Biochemist: A phenylalanine beside a valine on a helix marks this site on the RxLR effector PexRD54 WY domain-containing protein of Phytophthora fragariae.

The target sequence is: MININTIIGSPAEKGSATKELAARLQAGQRSVWLSKWKSADEVFNLLKLNKADGKLFDNPQFTVWTKYVDDLNGGDPKTANSVIVSTLTSHHNDESLAKLIRAAKDVKETEKMASDLQNAQVSNWFVLKESPTDVKKWLGVKGKPSNTAEGLLYEKYFNDYEKVFGKLE

The starting minibinder, 71 residues long, is: MLKNLSSKEKKELIKKLKKRAKKIFKVMAGDDDDDDDDDDDEAFLKRMKNKGYSGSFYRFILKQLFKKALQ

The two are predicted to dock like this:
């Protein structure tokens, strides 16, 4: 199967008509994948994102993939973001992905997406019953003020963990 | 192996994981209702939808719990 993103996803053309054609063809490709029940992981690999280096969020194929994950989940952004993080975690690890996400929060163009993915990552950790000790480490909270975004996420995580799973021993 | 579970054992595992998924979902949604979650999944999901949480997210939670249980 010809990879439409190889043909069209090149940044060689910047005109609005070319961008519109590329968007329509990419939407059609997502519809084909959806009709074939391709999983988020399958399309991640088809787009060669599993071979991307440390510039995952800058890869134009990444947006094609995240739009597909959104389509796959009926346009529910909470579910889509949780699936995105789950898939990325299977190709990385929790700590390295958390660092990539925090770095992307410091970049204006990716700040919103990174904040949403951080929230999804914390939610996924909670679903998997990850220990608050590990979550504290992965959020990079040690030695930082408790009123940072990551500090507040950890505090809420700890309290919610006690509610559902009981106290740590 | 978990593959060799009887029909009753599979049904009990599903029930257990649904109960855990509902408890997780409630806390994540900030739902203070600690009343029994009966087998009426439709009523539960309607209440969560009113809080902005879809049935797709509940199914995601279940999928993760089943995946972990089968490891």
């Amino acid at each position: 199967m010809i990879n439409i993103n190889t043909i069209i996803g090149s940044p060689a053309e910047k005109g609005s008509a070319t961008k519109e054609l590329a968007a329509r063809l990419q939407a059609g490709q997502r519809s084909v994948w959806l009709s074939k029940w391709k999983s988020a992981d399958e399309v991640f690999n088809l787009l060669k994102l599993n071979k991307a280096d440390g510039k995952l969020f800058d890869n134009p194929q990444f947006t094609v993939w995240t739009k597909y994950v959104d389509d796959l989940n009926g346009g529910d952004p909470k579910t889509a973001n949780s699936v995105i993080v789950s898939t990325l975690t299977s190709h990385h690890n929790d700590e390295s992905l958390a660092k990539l996400i925090r770095a992307a929060k410091d970049v204006k163009e990716t700040e919103k997406m990174a904040s949403d993915l951080q929230n999804a990552q914390v939610s996924n950790w909670f679903v998997l019953k990850e220990s608050p000790t590990d979550v504290k480490k992965w959020l990079g909270v040690k030695g930082k003020p408790s009123n940072t975004a990551e500090g507040l996420l950890y505090e809420k995580y700890f309290n919610d963990y006690e509610k559902v799973f009981g106290k740590l021993e | 192996m978990l593959k060799n579970l009887s029909s009753k054992e599979k049904k009990e595992l599903i029930k257990k994981l649904k109960k855990r998924a509902k408890k997780i979902f409630k806390v994540m949604a900030g739902d203070d209702d600690d009343d029994d979650d009966d087998d009426d999944d439709e009523a539960f999901l309607k209440r969560m939808k009113n809080k902005g949480y879809s049935g797709s997210f509940y199914r995601f939670i279940l999928k993760q719990l089943f995946k972990k249980a089968l490891q």

How do they meet?

Structural biologist: The binder's first helix lies against that pair, target Phe126 and Val127, while its third helix reaches from target Lys78 to Leu128. All structures and binding outcomes here are computational estimates, not measurements. Each design edits the best binder so far, the baseline.

Biochemist: Would Lys23 to Leu with Phe57 to Pro be worth keeping?

Structural biologist: No, predicted binding declines sharply. Lys23 rests on target Val164, and Phe57 meets target Lys78 while its backbone hydrogen-bonds to Thr79. The edited binder has no reliable placement. Proline may distort the third helix, but either edit could be responsible.

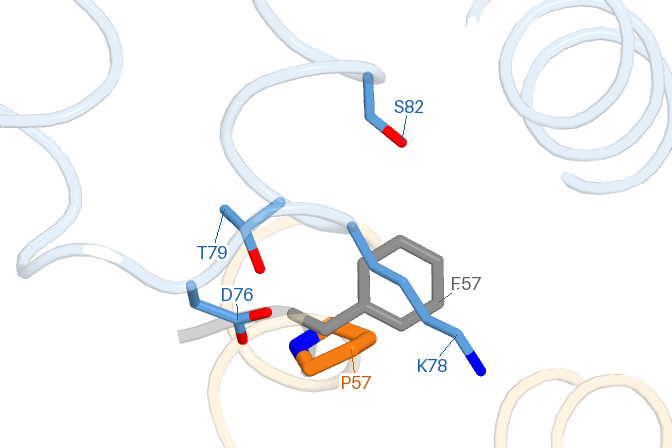
Phe57 to Pro near target Lys78 and Thr79, with the old side chain gray, the new orange and target residues blue. Here and below, any dashes link polar atoms that lie close in one sampled model; the discussion ignores those that don't recur across predictions.

Biochemist: Does Met28 to Ile with Phe57 to Trp undermine the baseline?

Structural biologist: No, it keeps pace in the prediction, without being adopted. Met28 lies against target Ser123 and Phe126, whereas isoleucine only grazes Ser123 and Val127. Tryptophan keeps the backbone bond to target Thr79, so a larger ring seems tolerable.

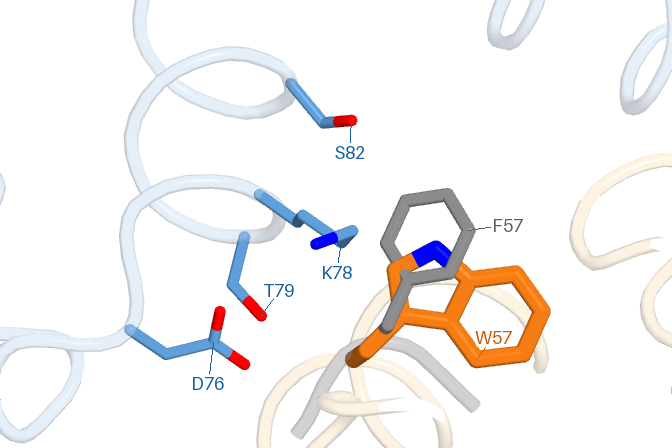
Phe57 to Trp near target Lys78 and Thr79.

Biochemist: Should I prioritize Met28 to Leu with Gln64 to Glu?

Structural biologist: Yes, predicted binding rises, and both edits enter the baseline. Leucine preserves the contacts with target Ser123 and Phe126, while Glu64 settles against target Val127, which glutamine only brushed. Either that closer fit or leucine's lower flexibility might help.

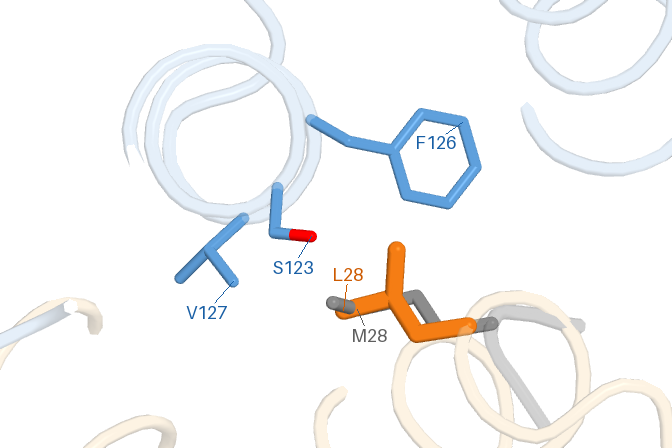
Met28 to Leu beside target Ser123, Phe126 and Val127.

Biochemist: Would Phe57 to Tyr with Ile61 to Val be worth adopting?

Structural biologist: No, modelled binding declines. Tyrosine keeps the bond to target Thr79 and adds contact with Lys78. The smaller Val61 still reaches target Val127, but neighbouring contacts rearrange: binder Leu65 replaces Glu64 against that residue, and Leu28 leaves target Ser123.

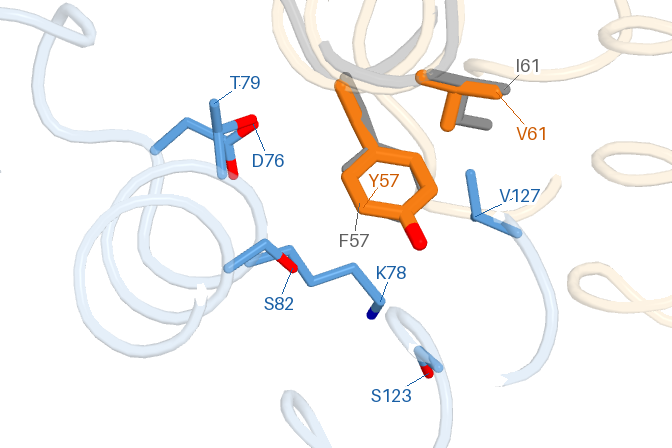
Phe57 to Tyr and Ile61 to Val near target Lys78, Thr79 and Val127.

Biochemist: Does Leu28 to Phe with Phe57 to Val weaken the baseline?

Structural biologist: Yes, the predicted loss is large. No dependable arrangement replaces the old contacts with target Ser123, Phe126 and Thr79, so the structure cannot say which edit matters.

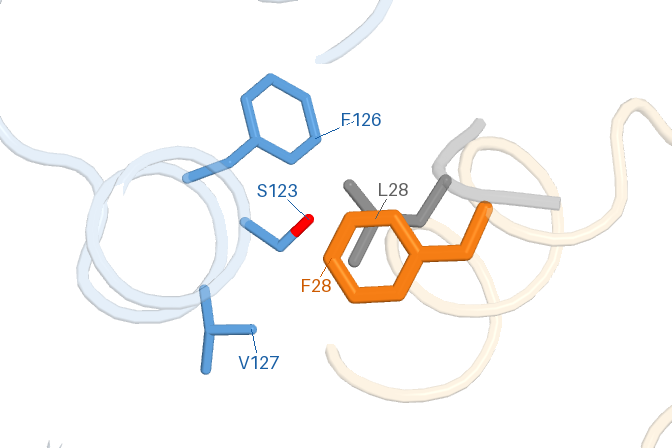
Leu28 to Phe beside target Ser123 and Phe126.

Biochemist: Does Ser54 to Leu with Ile61 to Val deserve priority?

Structural biologist: No, expected binding falls steeply. Leucine lacks the hydroxyl of the loop serine, and the hydrogen bond to target Asp76 goes. Val61 loses target Val127. The whole binder shifts, gaining other contacts but giving up its backbone bond to target Thr79.

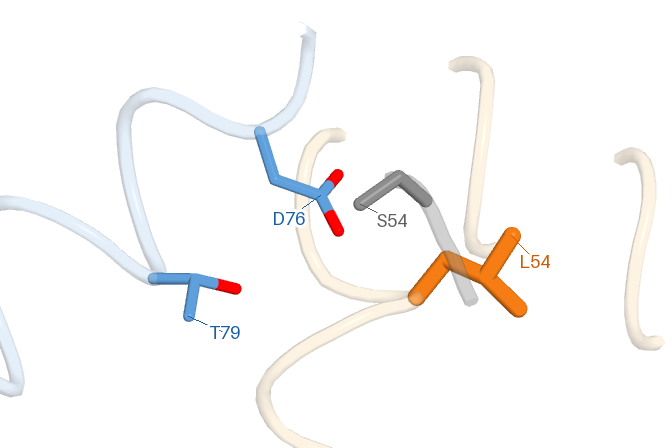
Ser54 to Leu near target Asp76 and Thr79.

Biochemist: Is Tyr53 to Lys with Ser56 to Pro worth keeping?

Structural biologist: Not especially; predicted binding barely changes. Position 53 loses its contact with target Lys78, while proline sits against target Thr79 as serine did. Proline often fits near the start of a helix, which may apply here.

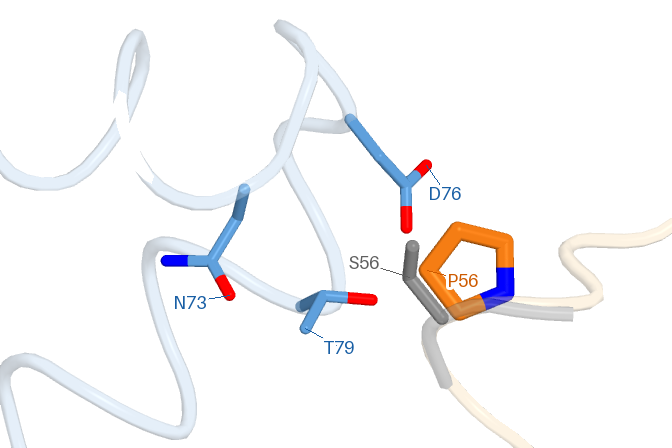
Ser56 to Pro near target Asp76 and Thr79.

Biochemist: Does Phe60 to Leu with Glu64 to Asp undermine the baseline?

Structural biologist: Yes, severely, by prediction. Phe60 spans target Ser82, Val83, Ser86 and Asn124, whereas leucine reaches only Thr79 and Val83. The shorter Asp64 merely skims target Val127 and Leu128. Both edits plausibly leave surface uncovered.

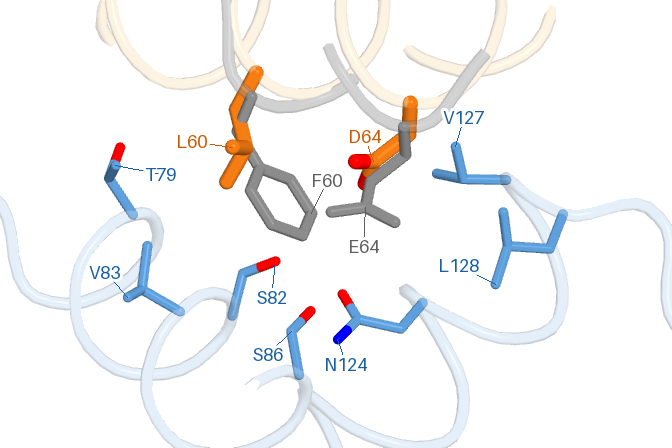
Phe60 to Leu and Glu64 to Asp near target Val83, Asn124 and Val127.

Biochemist: Should I prioritize Phe57 to Glu with Leu65 to Phe?

Structural biologist: No, computed binding drops greatly. Glutamate adds a hydrogen bond to target Ser82, and Phe65 presses closer to target Val127, but binder Lys68 loses its bond to the backbone of target Leu128, among other losses. Putting a charge where a ring sat may also be costly.

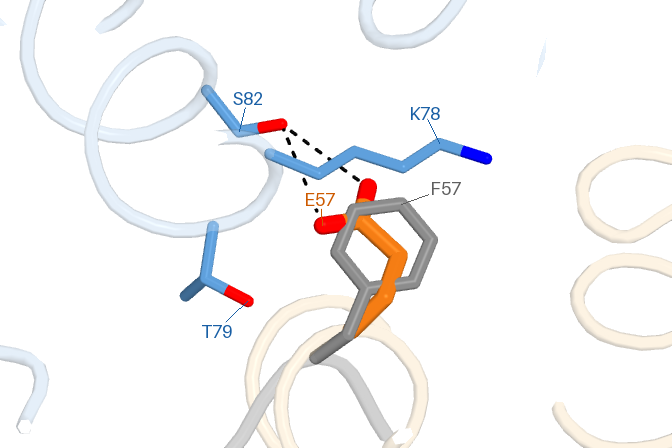
Phe57 to Glu near target Lys78, Thr79 and Ser82.

Biochemist: Would you keep Phe60 to Tyr with Ile61 to Lys?

Structural biologist: No, predicted binding is far weaker, with no trustworthy pose. The original residues cover a patch including target Val83 and Val127, where burying a hydroxyl or a charge is probably unfavorable.

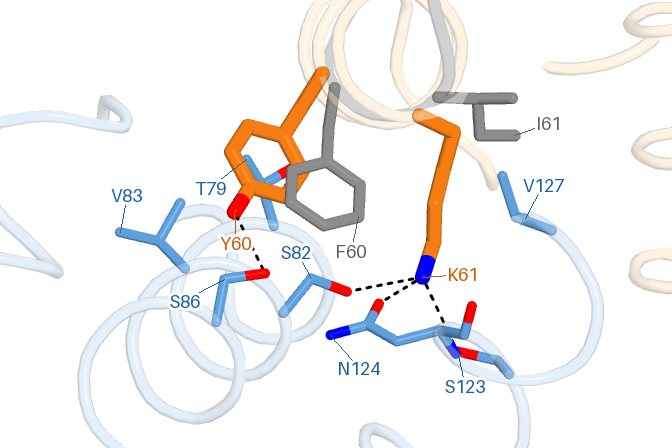
Phe60 to Tyr and Ile61 to Lys near target Val83 and Val127.

Biochemist: Does Leu28 to Gln with Phe57 to Tyr set the baseline back?

Structural biologist: No, it is predicted to keep pace. Glutamine retains leucine's contacts and hydrogen-bonds to the backbone of target Ser123. Tyrosine again meets target Lys78 and Thr79, which hints that Val61 was the liability in their earlier pairing.

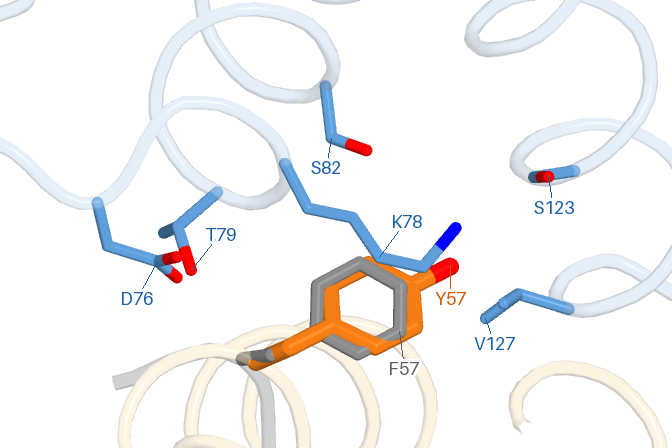
Phe57 to Tyr near target Lys78 and Thr79.

Biochemist: Should Phe60 to Met with Leu65 to Phe be high on my list?

Structural biologist: No, expected binding falls sharply, and the binder cannot be placed with confidence. Flexible methionine may substitute poorly for the ring over target Val83, though Phe65, replacing a light contact with target Val127, is also suspect.

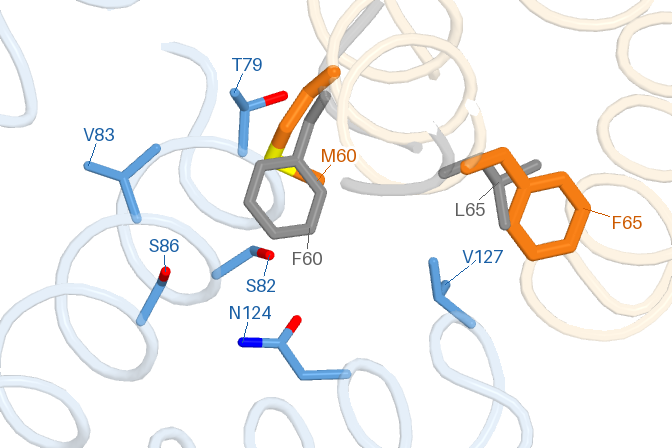
Phe60 to Met and Leu65 to Phe near target Val83 and Val127.

Biochemist: Would Glu64 to Met with Leu70 to Ala be worth retaining?

Structural biologist: Not especially; modelled binding hardly moves. Position 64 trades target Val127 for Leu128, and position 70 makes no lasting contact either way. The charge on Glu64 therefore seems dispensable.

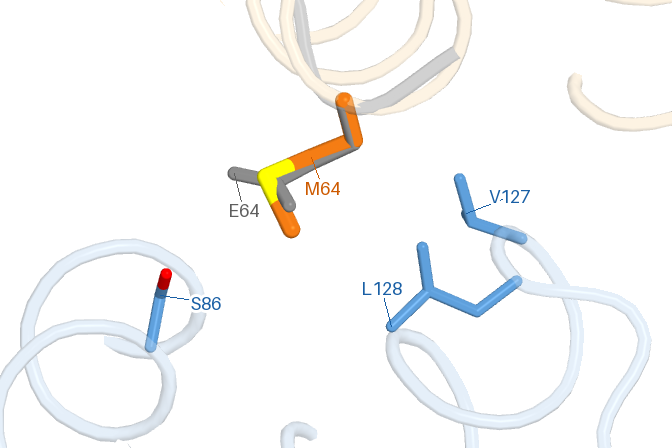
Glu64 to Met near target Val127 and Leu128.

Biochemist: Does Lys23 to Ile with Tyr53 to Val undercut the baseline?

Structural biologist: No, predicted binding holds level. Isoleucine meets target Val164 as lysine did, suggesting that hydrocarbon contact suffices there. Val53 lets go of target Lys78, and even the bond from Ser54 to target Asp76 disappears without evident net cost.

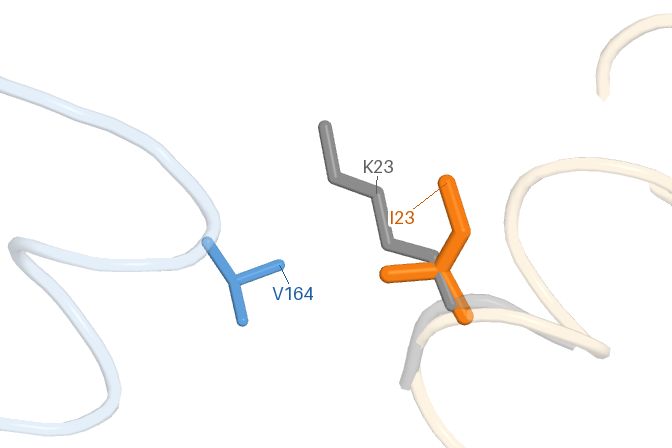
Lys23 to Ile beside target Val164.

Biochemist: Should I favor Leu28 to Phe with Phe57 to Ser?

Structural biologist: No, computed binding falls a long way. Phe28 adds target Val127 to leucine's contacts, and serine keeps the backbone bond to target Thr79. Binder Tyr53 leaves target Lys78, but that is tolerated elsewhere, so the contacts explain little.

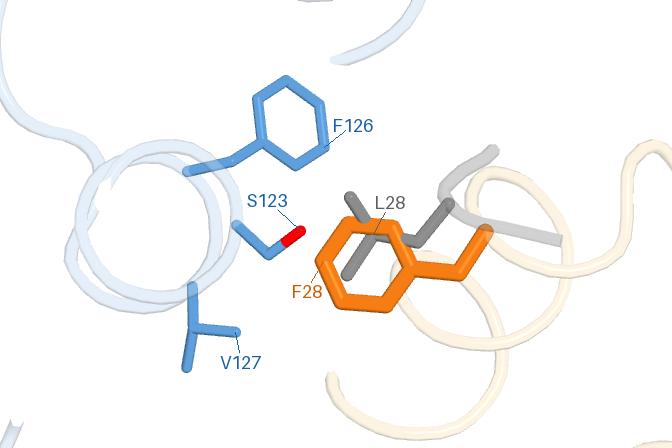
Leu28 to Phe beside target Ser123, Phe126 and Val127.

Biochemist: Is Phe60 to Leu with Glu64 to Leu worth adopting?

Structural biologist: No, predicted binding declines heavily. Leu64 maintains contact with target Val127, but Leu60 again misses target Ser86 and Asn124. A similar loss with different partner edits points toward the missing ring.

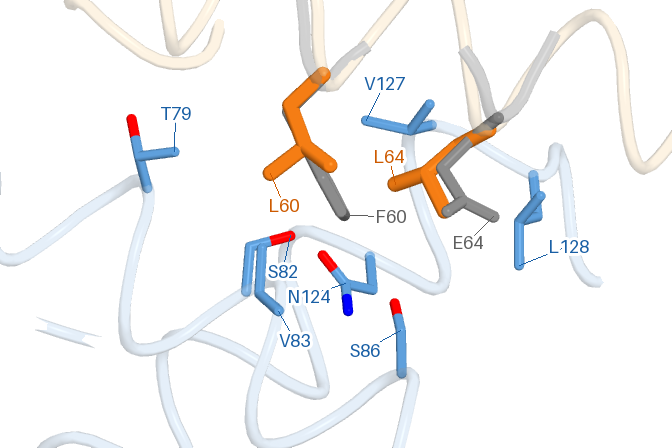
Phe60 to Leu and Glu64 to Leu near target Ser86, Asn124 and Val127.

Biochemist: Does Lys10 to Arg with Leu28 to Phe undermine the baseline?

Structural biologist: No, it keeps pace in the model. Position 10 stays off the interface, while Phe28 keeps target Ser123 and Phe126 and adds Lys78 and Val127. The earlier Phe28 designs therefore probably suffer from valine or serine at position 57.

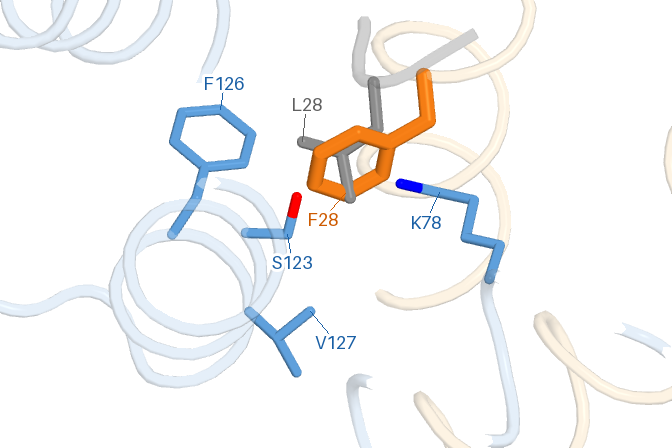
Leu28 to Phe among target Lys78, Ser123, Phe126 and Val127.

Biochemist: Should I prioritize Ile24 to Leu with Leu65 to Asn?

Structural biologist: No, expected binding is much poorer. Position 24 still meets target Phe126, Val127 and Phe165, and position 65 still brushes Val127, so the contacts offer no explanation. Altered branching, or asparagine's polarity and low helix preference, might matter.

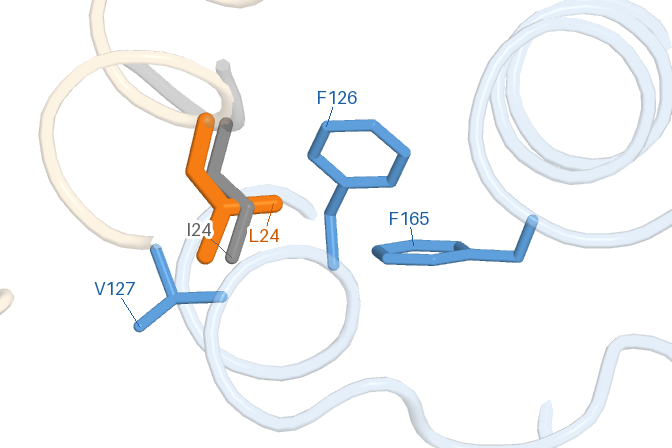
Ile24 to Leu beside target Phe126, Val127 and Phe165.

Biochemist: Would Asp39 to Ile with Leu65 to Ile be worth keeping?

Structural biologist: Yes, predicted binding improves, and both join the baseline. Loop position 39 has no persistent target contact before or after, and Ile65 grazes target Val127 as leucine did. Elsewhere, Ser56 gains hydrogen bonds to target Asp76 and Thr79, and Lys68 settles on target Leu128, while binder Tyr53 and Glu64 lose contacts. The benefit looks indirect and cannot be assigned to either edit.

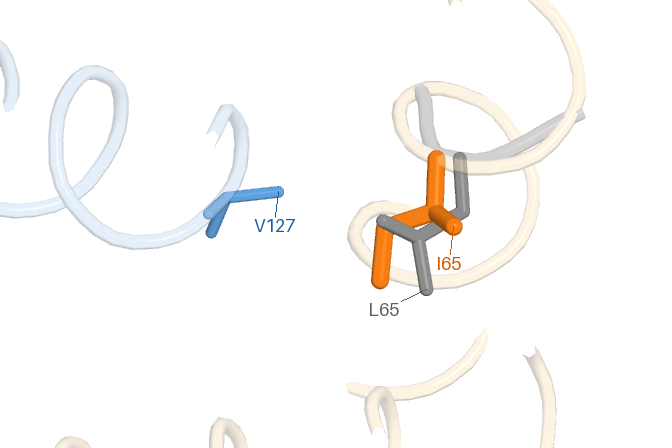
Leu65 to Ile beside target Val127.

Biochemist: Which design is best overall?

Structural biologist: The one carrying Met28 to Leu, Asp39 to Ile, Gln64 to Glu and Leu65 to Ile. It is predicted to bind far better than the start, with a confidently modelled interface.

Its sequence is: MLKNLSSKEKKELIKKLKKRAKKIFKVLAGDDDDDDDDIDDEAFLKRMKNKGYSGSFYRFILKEIFKKALQ

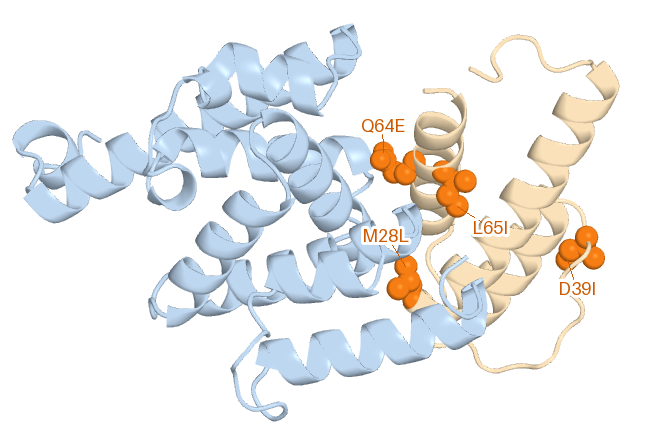
The final complex, with the target pale blue, the binder pale orange and side chains that differ from the start as orange spheres.

Biochemist: So what does this target want from a binder?

Structural biologist: The predictions favor hydrophobic cover over target Phe126, Val127, Val164 and Phe165, supplied by binder Ile24, Val27, Leu28 and Ile61. They favor phenylalanine at binder position 60, bridging target Val83 and Asn124, and an aromatic residue at 57 beside target Lys78 and Thr79. Serines at 54 and 56 offer hydrogen bonds to target Asp76, and Lys68 holds the backbone of target Leu128. Binder positions 23, 28, 53 and 64 accept more variety.

They disfavor nonaromatic residues at 57 and the replacements tried for Phe60 and Ile61. Designs with leucine at 24 or 54, or with phenylalanine or asparagine at 65, also fare poorly. Because the edits come in pairs, these preferences are inferences, best supported for keeping the rings at 57 and 60.